# Designing a minibinder against Microbacterium excinuclease ABC subunit C

This site asks a binder to handle two kinds of chemistry at once. Nonpolar groups that favor burial lie among arginines, lysines and carboxylates that need water or a polar partner. The target is excinuclease ABC subunit C from Microbacterium, possibly just one domain of it, and the binder is a helical protein of 83 residues.

Target sequence: MPFTYILRCADGTFYAGSTRDLGRRIEQHEAGMGSAYTRRRLPVELAWSGEFERIDDAFAWEKRIQGWSHAKREAFILGGIDAVRGWSVRTRHSP

Starting binder: SEKEREKLKEKLRSEYLSMFERFMKEARLMKALKAAGLIDEEDDLFGVDEEDNEEFLEESKRSIEDHVDLEVQDYEYYMKQQQ

Folding the sequences together gives this model.
């Protein structure tokens, strides 16, 4: 079953991916056998996952998340889709 | 074999590039619809303002290679489990 997933890395950054085997993929990342990005930022932990029927959909969500700022990714992890709907409208005012 | 591995890598790379091209086509369409006022900014879940950003494009290319490498690892792992 395809999944989109987000890992929280040791440096506080996020890694987004998609896979047909979430359990094995998380094991790969945790063991340092995943991507170069996560290998350099161990330990990692699963922060969010979503199940899809098609790998194309899981991949598309991976790319959407990769296009988001750190703050938007964090809001998504905490509050799901509703937390990011209209994000750019709500966050136009910089600190 | 090394030849079989490289053939698998090229097949996987082609598949992921195709998926990425479809994603970018849809993202550009949503951006155009937003600019034309046909969809609400509050409904912009497909907001990929950063999809034209050079950093996003470089990250996306690296991410495709990550997918290829990890799927080859999976294939080789499963083949070993069957021995």
């Amino acid at each position: 079953m395809p999944f989109t997933y987000i890992l929280r890395c040791a440096d506080g950054t996020f890694y987004a991916g998609s896979t047909r085997d979430l359990g094995r993929r998380i094991e790969q990342h945790e063991a340092g056998m995943g991507s170069a990005y996560t290998r350099r930022r161990l330990p990692v932990e699963l922060a969010w996952s979503g199940e899809f029927e098609r790998i194309d959909d899981a991949f598309a969500w991976e790319k959407r998340i990769q296009g988001w700022s750190h703050a938007k990714r964090e809001a998504f992890i905490l509050g799901g889709i509703d937390a990011v709907r209209g994000w750019s409208v709500r966050t136009r005012h910089s600190p | 074999s090394e030849k079989e591995r490289e053939k698998l890598k090229e097949k996987l790379r082609s598949e992921y590039l195709s998926m990425f091209e479809r994603f970018m086509k849809e993202a550009r369409l949503m951006k155009a619809l937003k600019a034309a006022g046909l969809i609400d900014e509050e409904d912009d879940l497909f907001g990929v303002d950063e999809e034209d950003n050079e950093e996003f494009l470089e990250e996306s290319k690296r991410s495709i290679e990550d997918h290829v490498d990890l799927e080859v690892q999976d294939y080789e792992y499963y083949m070993k489990q069957q021995q």

All structures and binding effects here come from computer modelling rather than measurement. Each step is compared with the parent sequence, meaning the best design so far.

## Helix 1 and its flanking helices

Step 1 combines Y16->D and E42->S. Their effect on binding to the target: probable impairment. The binder's Y16, in helix 1, rests against target F59. Aspartate still reaches that ring, but offers a charge in place of an aromatic surface, and binder H67 loses its contacts with target S18, F59 and E62. In helix 2, serine keeps the backbone hydrogen bond that E42 makes with target G86 but no longer packs there. Charge beside F59 is a plausible cost, though the two substitutions are not separated.

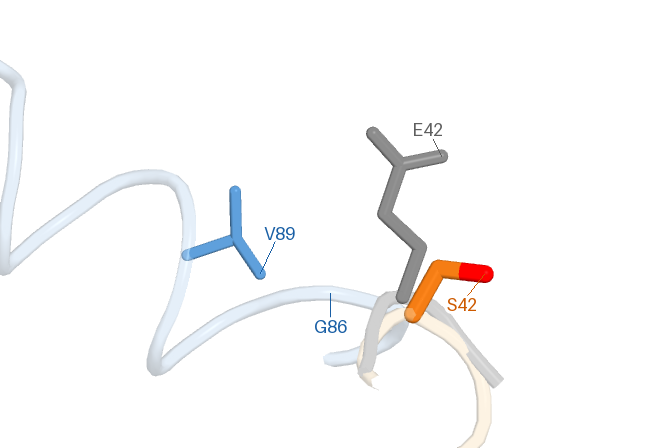
Binder E42->S near target G86 and V89, with the old side chain in gray, the new one in orange and target residues in blue. The close-ups each come from a single predicted structure, whose polar contacts are dashed; some don't hold up in repeat predictions, and the text doesn't count them.

Step 2 makes M19->E and Q73->D. Versus the parent sequence, the pair is predicted to bind worse. Binder M19, in helix 1, lies across target D56 and F59. Glutamate retains only the F59 contact, perhaps because D56 repels it. In helix 3, binder Q73 hydrogen-bonds to target Q28 and the backbone of M33, whereas the shorter aspartate only grazes target R24. Either substitution could be responsible.

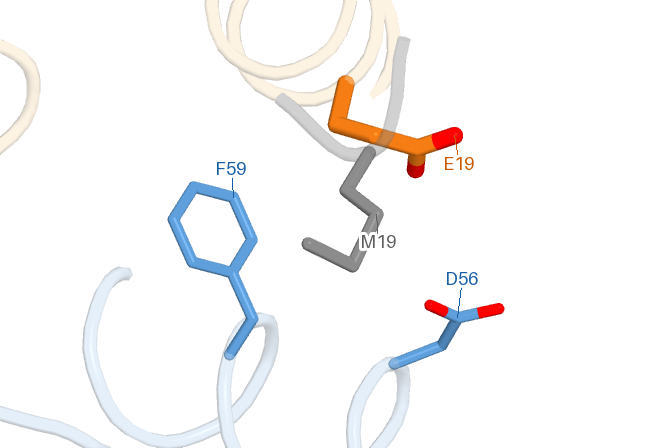
Binder M19->E beside target D56 and F59.

## Helix 2, the adjoining loop and the middle of helix 3

Step 3 is L45->M. In this model, it appears to leave the binder no better or worse at binding the target. The helix 2 leucine sits against target I81 and R85, while the more flexible methionine only brushes target R64. The original packing seems dispensable, at least when the replacement is also nonpolar.

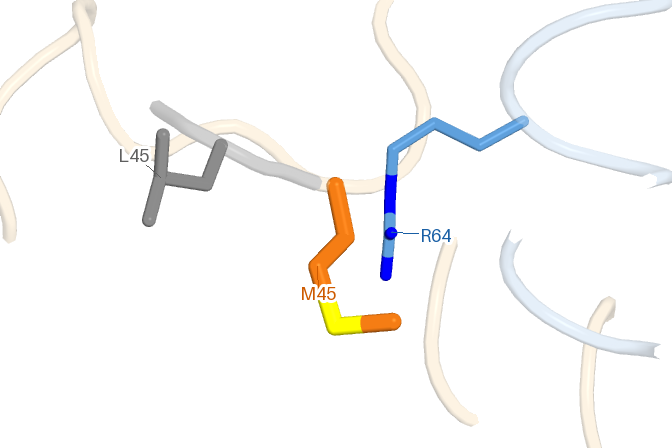
Binder L45->M near target R64, with the old binder laid onto the new pose.

Step 4 pairs E41->D with E42->R, and this variant is predicted to keep its affinity. Binder E41 touches target V89 and forms a salt bridge with R92, but aspartate finds no lasting partner. Arginine at binder position 42 gives up the contacts with target G86 and scarcely reaches R85. Binder L45 picks up target V84. Even a charge reversal is tolerated, suggesting that this end of helix 2 contributes little.

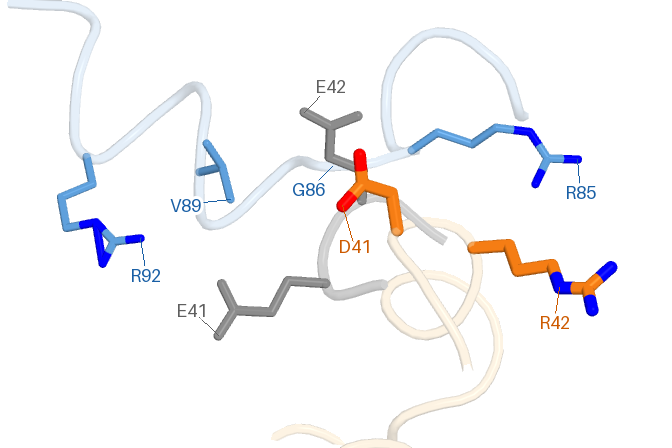
Binder E41->D and E42->R near target R85, G86, V89 and R92.

Step 5 tries D66->Q against the target: probable wash. Both side chains pack from helix 3 against target S35, and the longer glutamine adds a hydrogen bond to target Y15. Binder Q73 meanwhile loses its bond to the backbone of target M33, so the gain and loss may cancel.

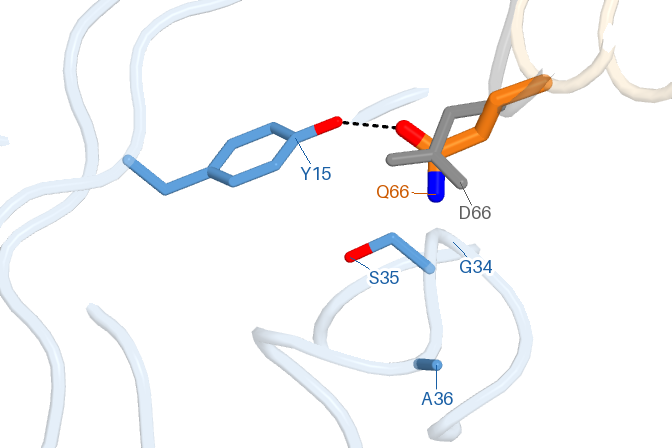
Binder D66->Q among target Y15, G34, S35 and A36.

Step 6 introduces F46->D, which is expected to bind about as well as the parent sequence. The helix 2 phenylalanine lies against target R64. Aspartate makes only glancing contact with target R64, W68 and K72. The positive surroundings may suit a carboxylate well enough to offset the missing ring.

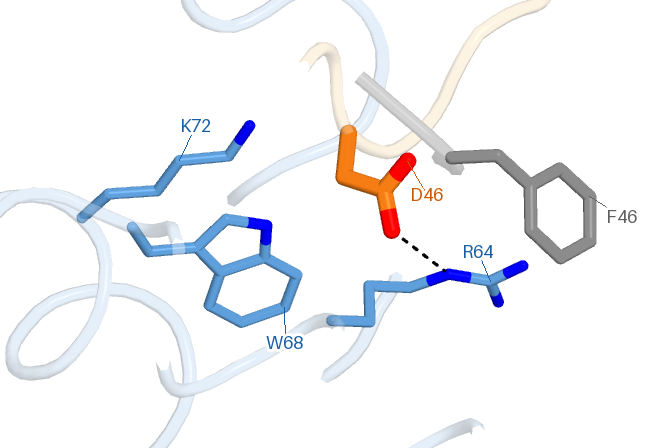
Binder F46->D near target R64, W68 and K72.

Step 7 is E50->V, which in this model appears to leave the binder better at binding the target. Position 50 lies in the binder's loop after helix 2, and both glutamate and valine merely skim target G67. The new contact is elsewhere: a hydrogen bond between the backbone of binder L45 and target W68. A branched, uncharged residue may settle the loop, but its own contacts do not explain the gain. E50->V enters the parent sequence.

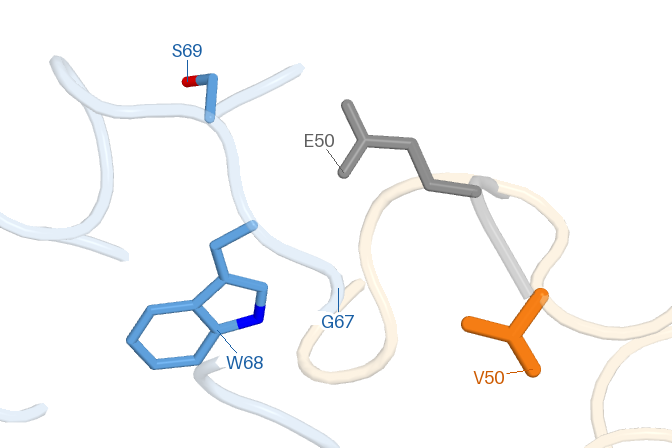
Binder E50->V beside target G67, W68 and S69.

Step 8 makes D44->T, and the variant is predicted to hold its affinity. Binder D44, in helix 2, has no persistent target partner in this parent, and threonine hardly reaches target R64. The backbone bond between binder E42 and target G86 disappears at no evident cost, as in step 4.

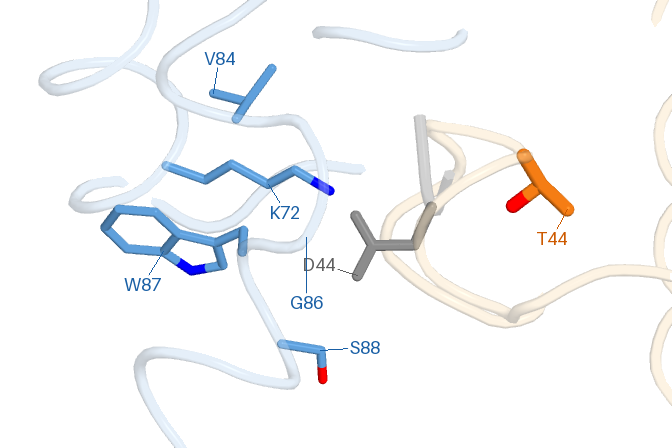
Binder D44->T near target K72, V84, G86, W87 and S88.

## The faces of helices 1 and 3, and the edge of helix 2

Step 9 combines Y16->I and R22->L. Their effect on the target interaction: probably a wash. Isoleucine packs against target F59 as tyrosine does. Binder R22 forms a salt bridge with target D56 but also sits near the like charge of target R54, and leucine gives up both attraction and repulsion. Binder E59 gains a salt bridge with target R73 as binder E71 loses one with target R20. Read with step 1, this suggests that position 16 needs nonpolar surface more than a ring, although neither step isolates it.

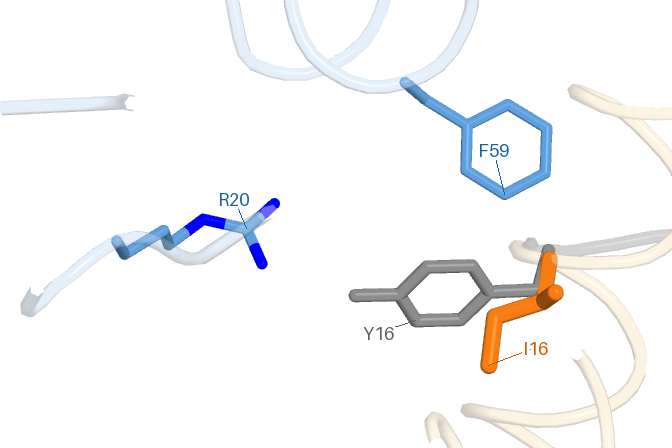
Binder Y16->I beside target R20 and F59.

Step 10 is D74->E. Relative to the parent sequence, it is predicted to bind about equally well. Binder D74, in helix 3, forms salt bridges with target R24 and R25. Glutamate, longer by a methylene, keeps the R25 bridge and lies against R24. These flexible arginines seem to accept either acid.

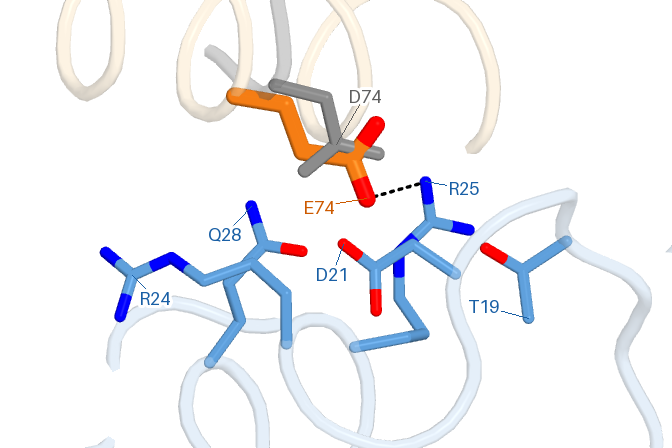
Binder D74->E among target T19, D21, R24, R25 and Q28.

Step 11 makes F23->K and L70->Y. In this model, they appear to leave the binder far worse at binding the target. Binder F23, in helix 1, nestles against target A60, K63 and R64. Lysine keeps only A60 and brings positive charge toward two basic residues. Nearby, binder M19 loses target I55 and D56, and binder F20 loses target F59.

In helix 3, binder L70 packs against target R25, Q28 and G34. Tyrosine loses Q28 but hydrogen-bonds to target Y15, H29 and the backbone of G34. Those bonds do not rescue the pair. Loosened helix 1 packing is a likely cause, though the bulkier tyrosine may share the blame.

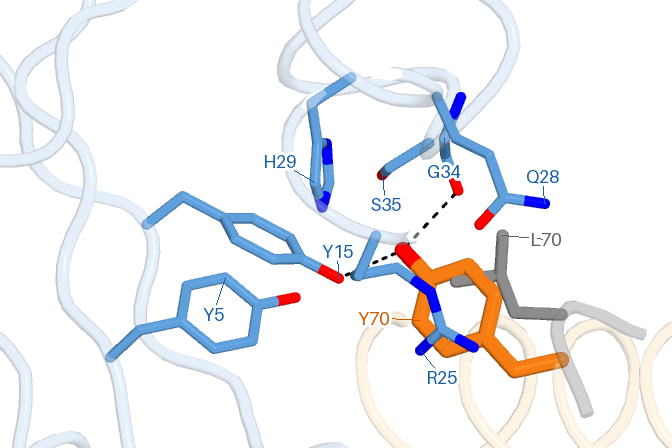
Binder L70->Y among target Y15, R25, Q28, H29, G34 and S35.

Step 12 is D44->N, a variant expected to retain its affinity. Neither the acid nor its neutral amide holds a target contact. Binder E41 trades its salt bridge with target R92 for packing against S88. As with threonine, removing this charge seems to matter little.

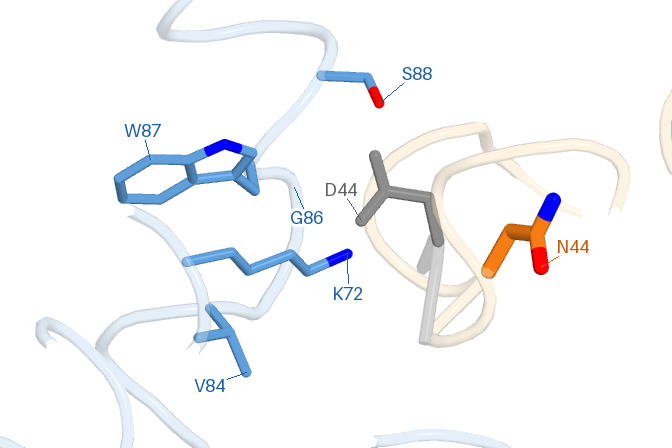
Binder D44->N near target K72, V84, G86, W87 and S88.

Step 13 tries F23->L and Y77->F against the target: probable impairment. Leucine keeps target A60 and K63 but falls short of R64. Binder L45 shifts from target I81 to R64, and binder M19 loses target I55. In helix 3, phenylalanine packs against target R24 just as binder Y77 does, so the smaller residue at position 23 is the likelier cause.

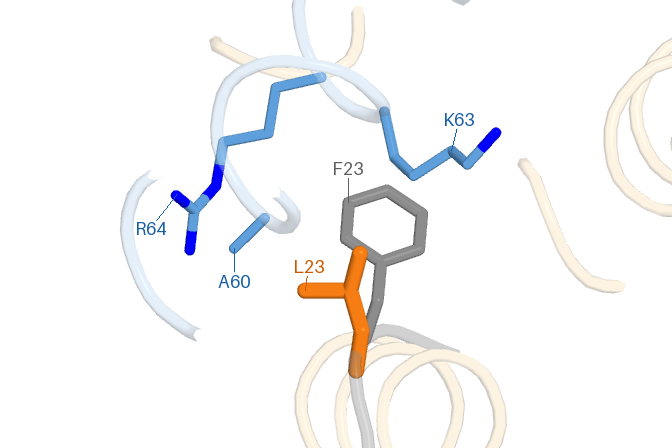
Binder F23->L against target A60, K63 and R64.

## Around target K63, G67 and the neighboring loops

Step 14 is F56->E. Compared with the parent sequence, it is predicted to bind worse. Binder F56, in helix 3, covers target K63, Q66 and G67, while glutamate makes only faint contact with Q66. Glycine has no side chain, so a flat ring can lie close against the backbone there. A carboxylate apparently cannot replace that cover, even with a lysine nearby.

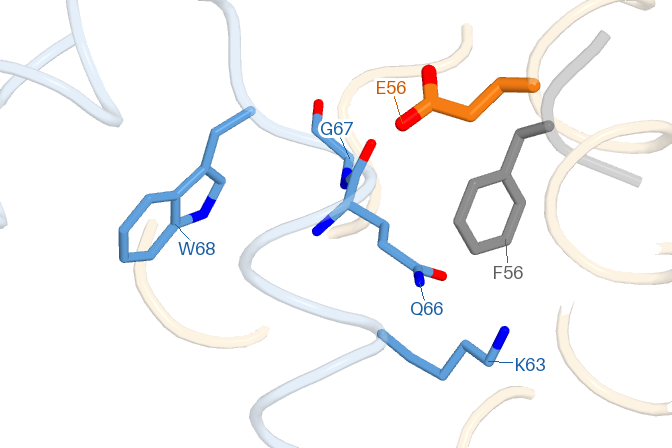
Binder F56->E near target K63, Q66, G67 and W68.

Step 15 joins F23->L with D44->N, and in this model the pair appears to leave the binder worse at binding the target. Leucine again misses target R64, and binder M19 again loses target I55. Asparagine remains without a partner, while binder E41 and E42 lose their bonds to target R92 and G86. Since D44->N alone is neutral in step 12, the evidence points to F23->L. Nonpolar character alone seems insufficient at this position.

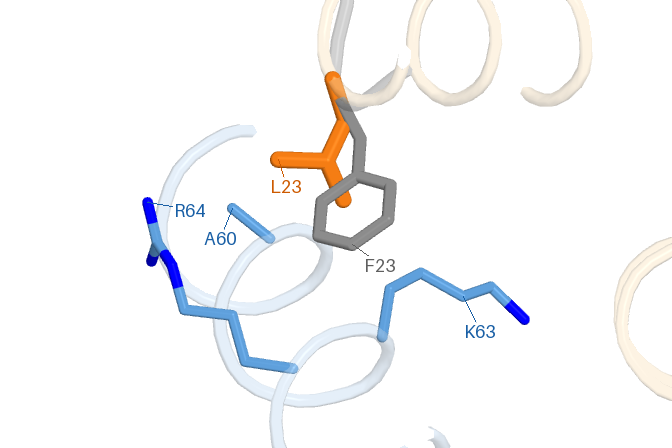
Binder F23->L beside target A60, K63 and R64.

Step 16 combines G47->Y and Q73->L, and this variant is predicted to gain affinity. In the binder's loop, glycine skims target G67, W68 and K72, and tyrosine only lightly touches the latter two. In helix 3, leucine gives up the hydrogen bond to target Q28 and lies loosely near R24 and Q28.

The surroundings also rearrange. Binder K34 hydrogen-bonds to target S88, and binder D44 engages target G86 and the backbone of W87, while the bonds from binder E41, E42 and L45 to target R92, G86 and W68 are lost. The gain may reflect this reseating, but neither new side chain's contacts explain it, and neither can take sole credit. Both substitutions enter the parent sequence.

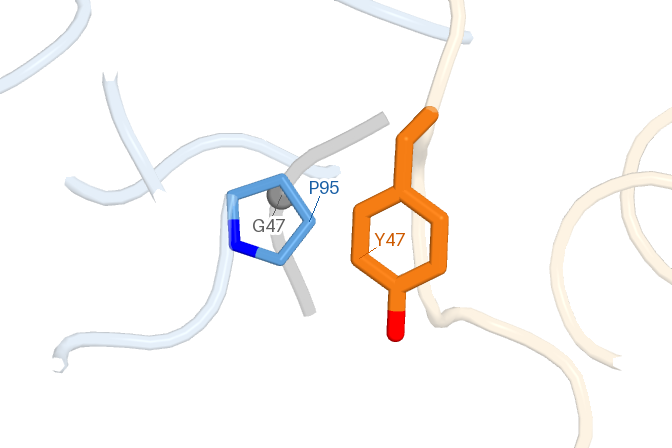
Binder G47->Y with target P95, the old binder laid onto the new pose.

## The whole interface

The best design carries G47->Y, E50->V and Q73->L. It is predicted to bind far better than the starting binder, and its modelled interface is confident.

Final binder: SEKEREKLKEKLRSEYLSMFERFMKEARLMKALKAAGLIDEEDDLFYVDVEDNEEFLEESKRSIEDHVDLEVLDYEYYMKQQQ

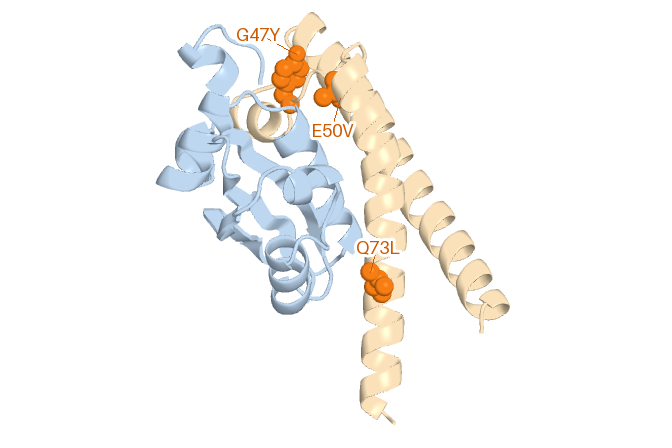
The final complex, with the target in pale blue, the binder in pale orange and side chains that differ from the start as orange spheres.

The predictions favor broad nonpolar cover on the target helix running from I55 to G67. The clearest preferences are for phenylalanine at binder position 23, against target A60, K63 and R64, and at binder position 56, over target K63, Q66 and G67. Binder Y16, M19 and F20 surround target F59, and paired substitutions suggest keeping positions 16 and 19 uncharged.

Along helix 3, the best model keeps binder S63 and H67 bonded to target E62, binder L70 against target R25 and G34, and binder E71 and D74 paired with target R20, R24 and R25. Either acid serves at position 74. The helix 2 positions tested are tolerant, while the predicted gains come with uncharged, largely nonpolar residues at the rim: valine at binder position 50, and tyrosine at 47 together with leucine at 73.

The predictions argue against shrinking binder F23, putting charge into the nonpolar contacts at positions 16, 19, 23 and 56, or counting on extra hydrogen bonds to repay lost packing.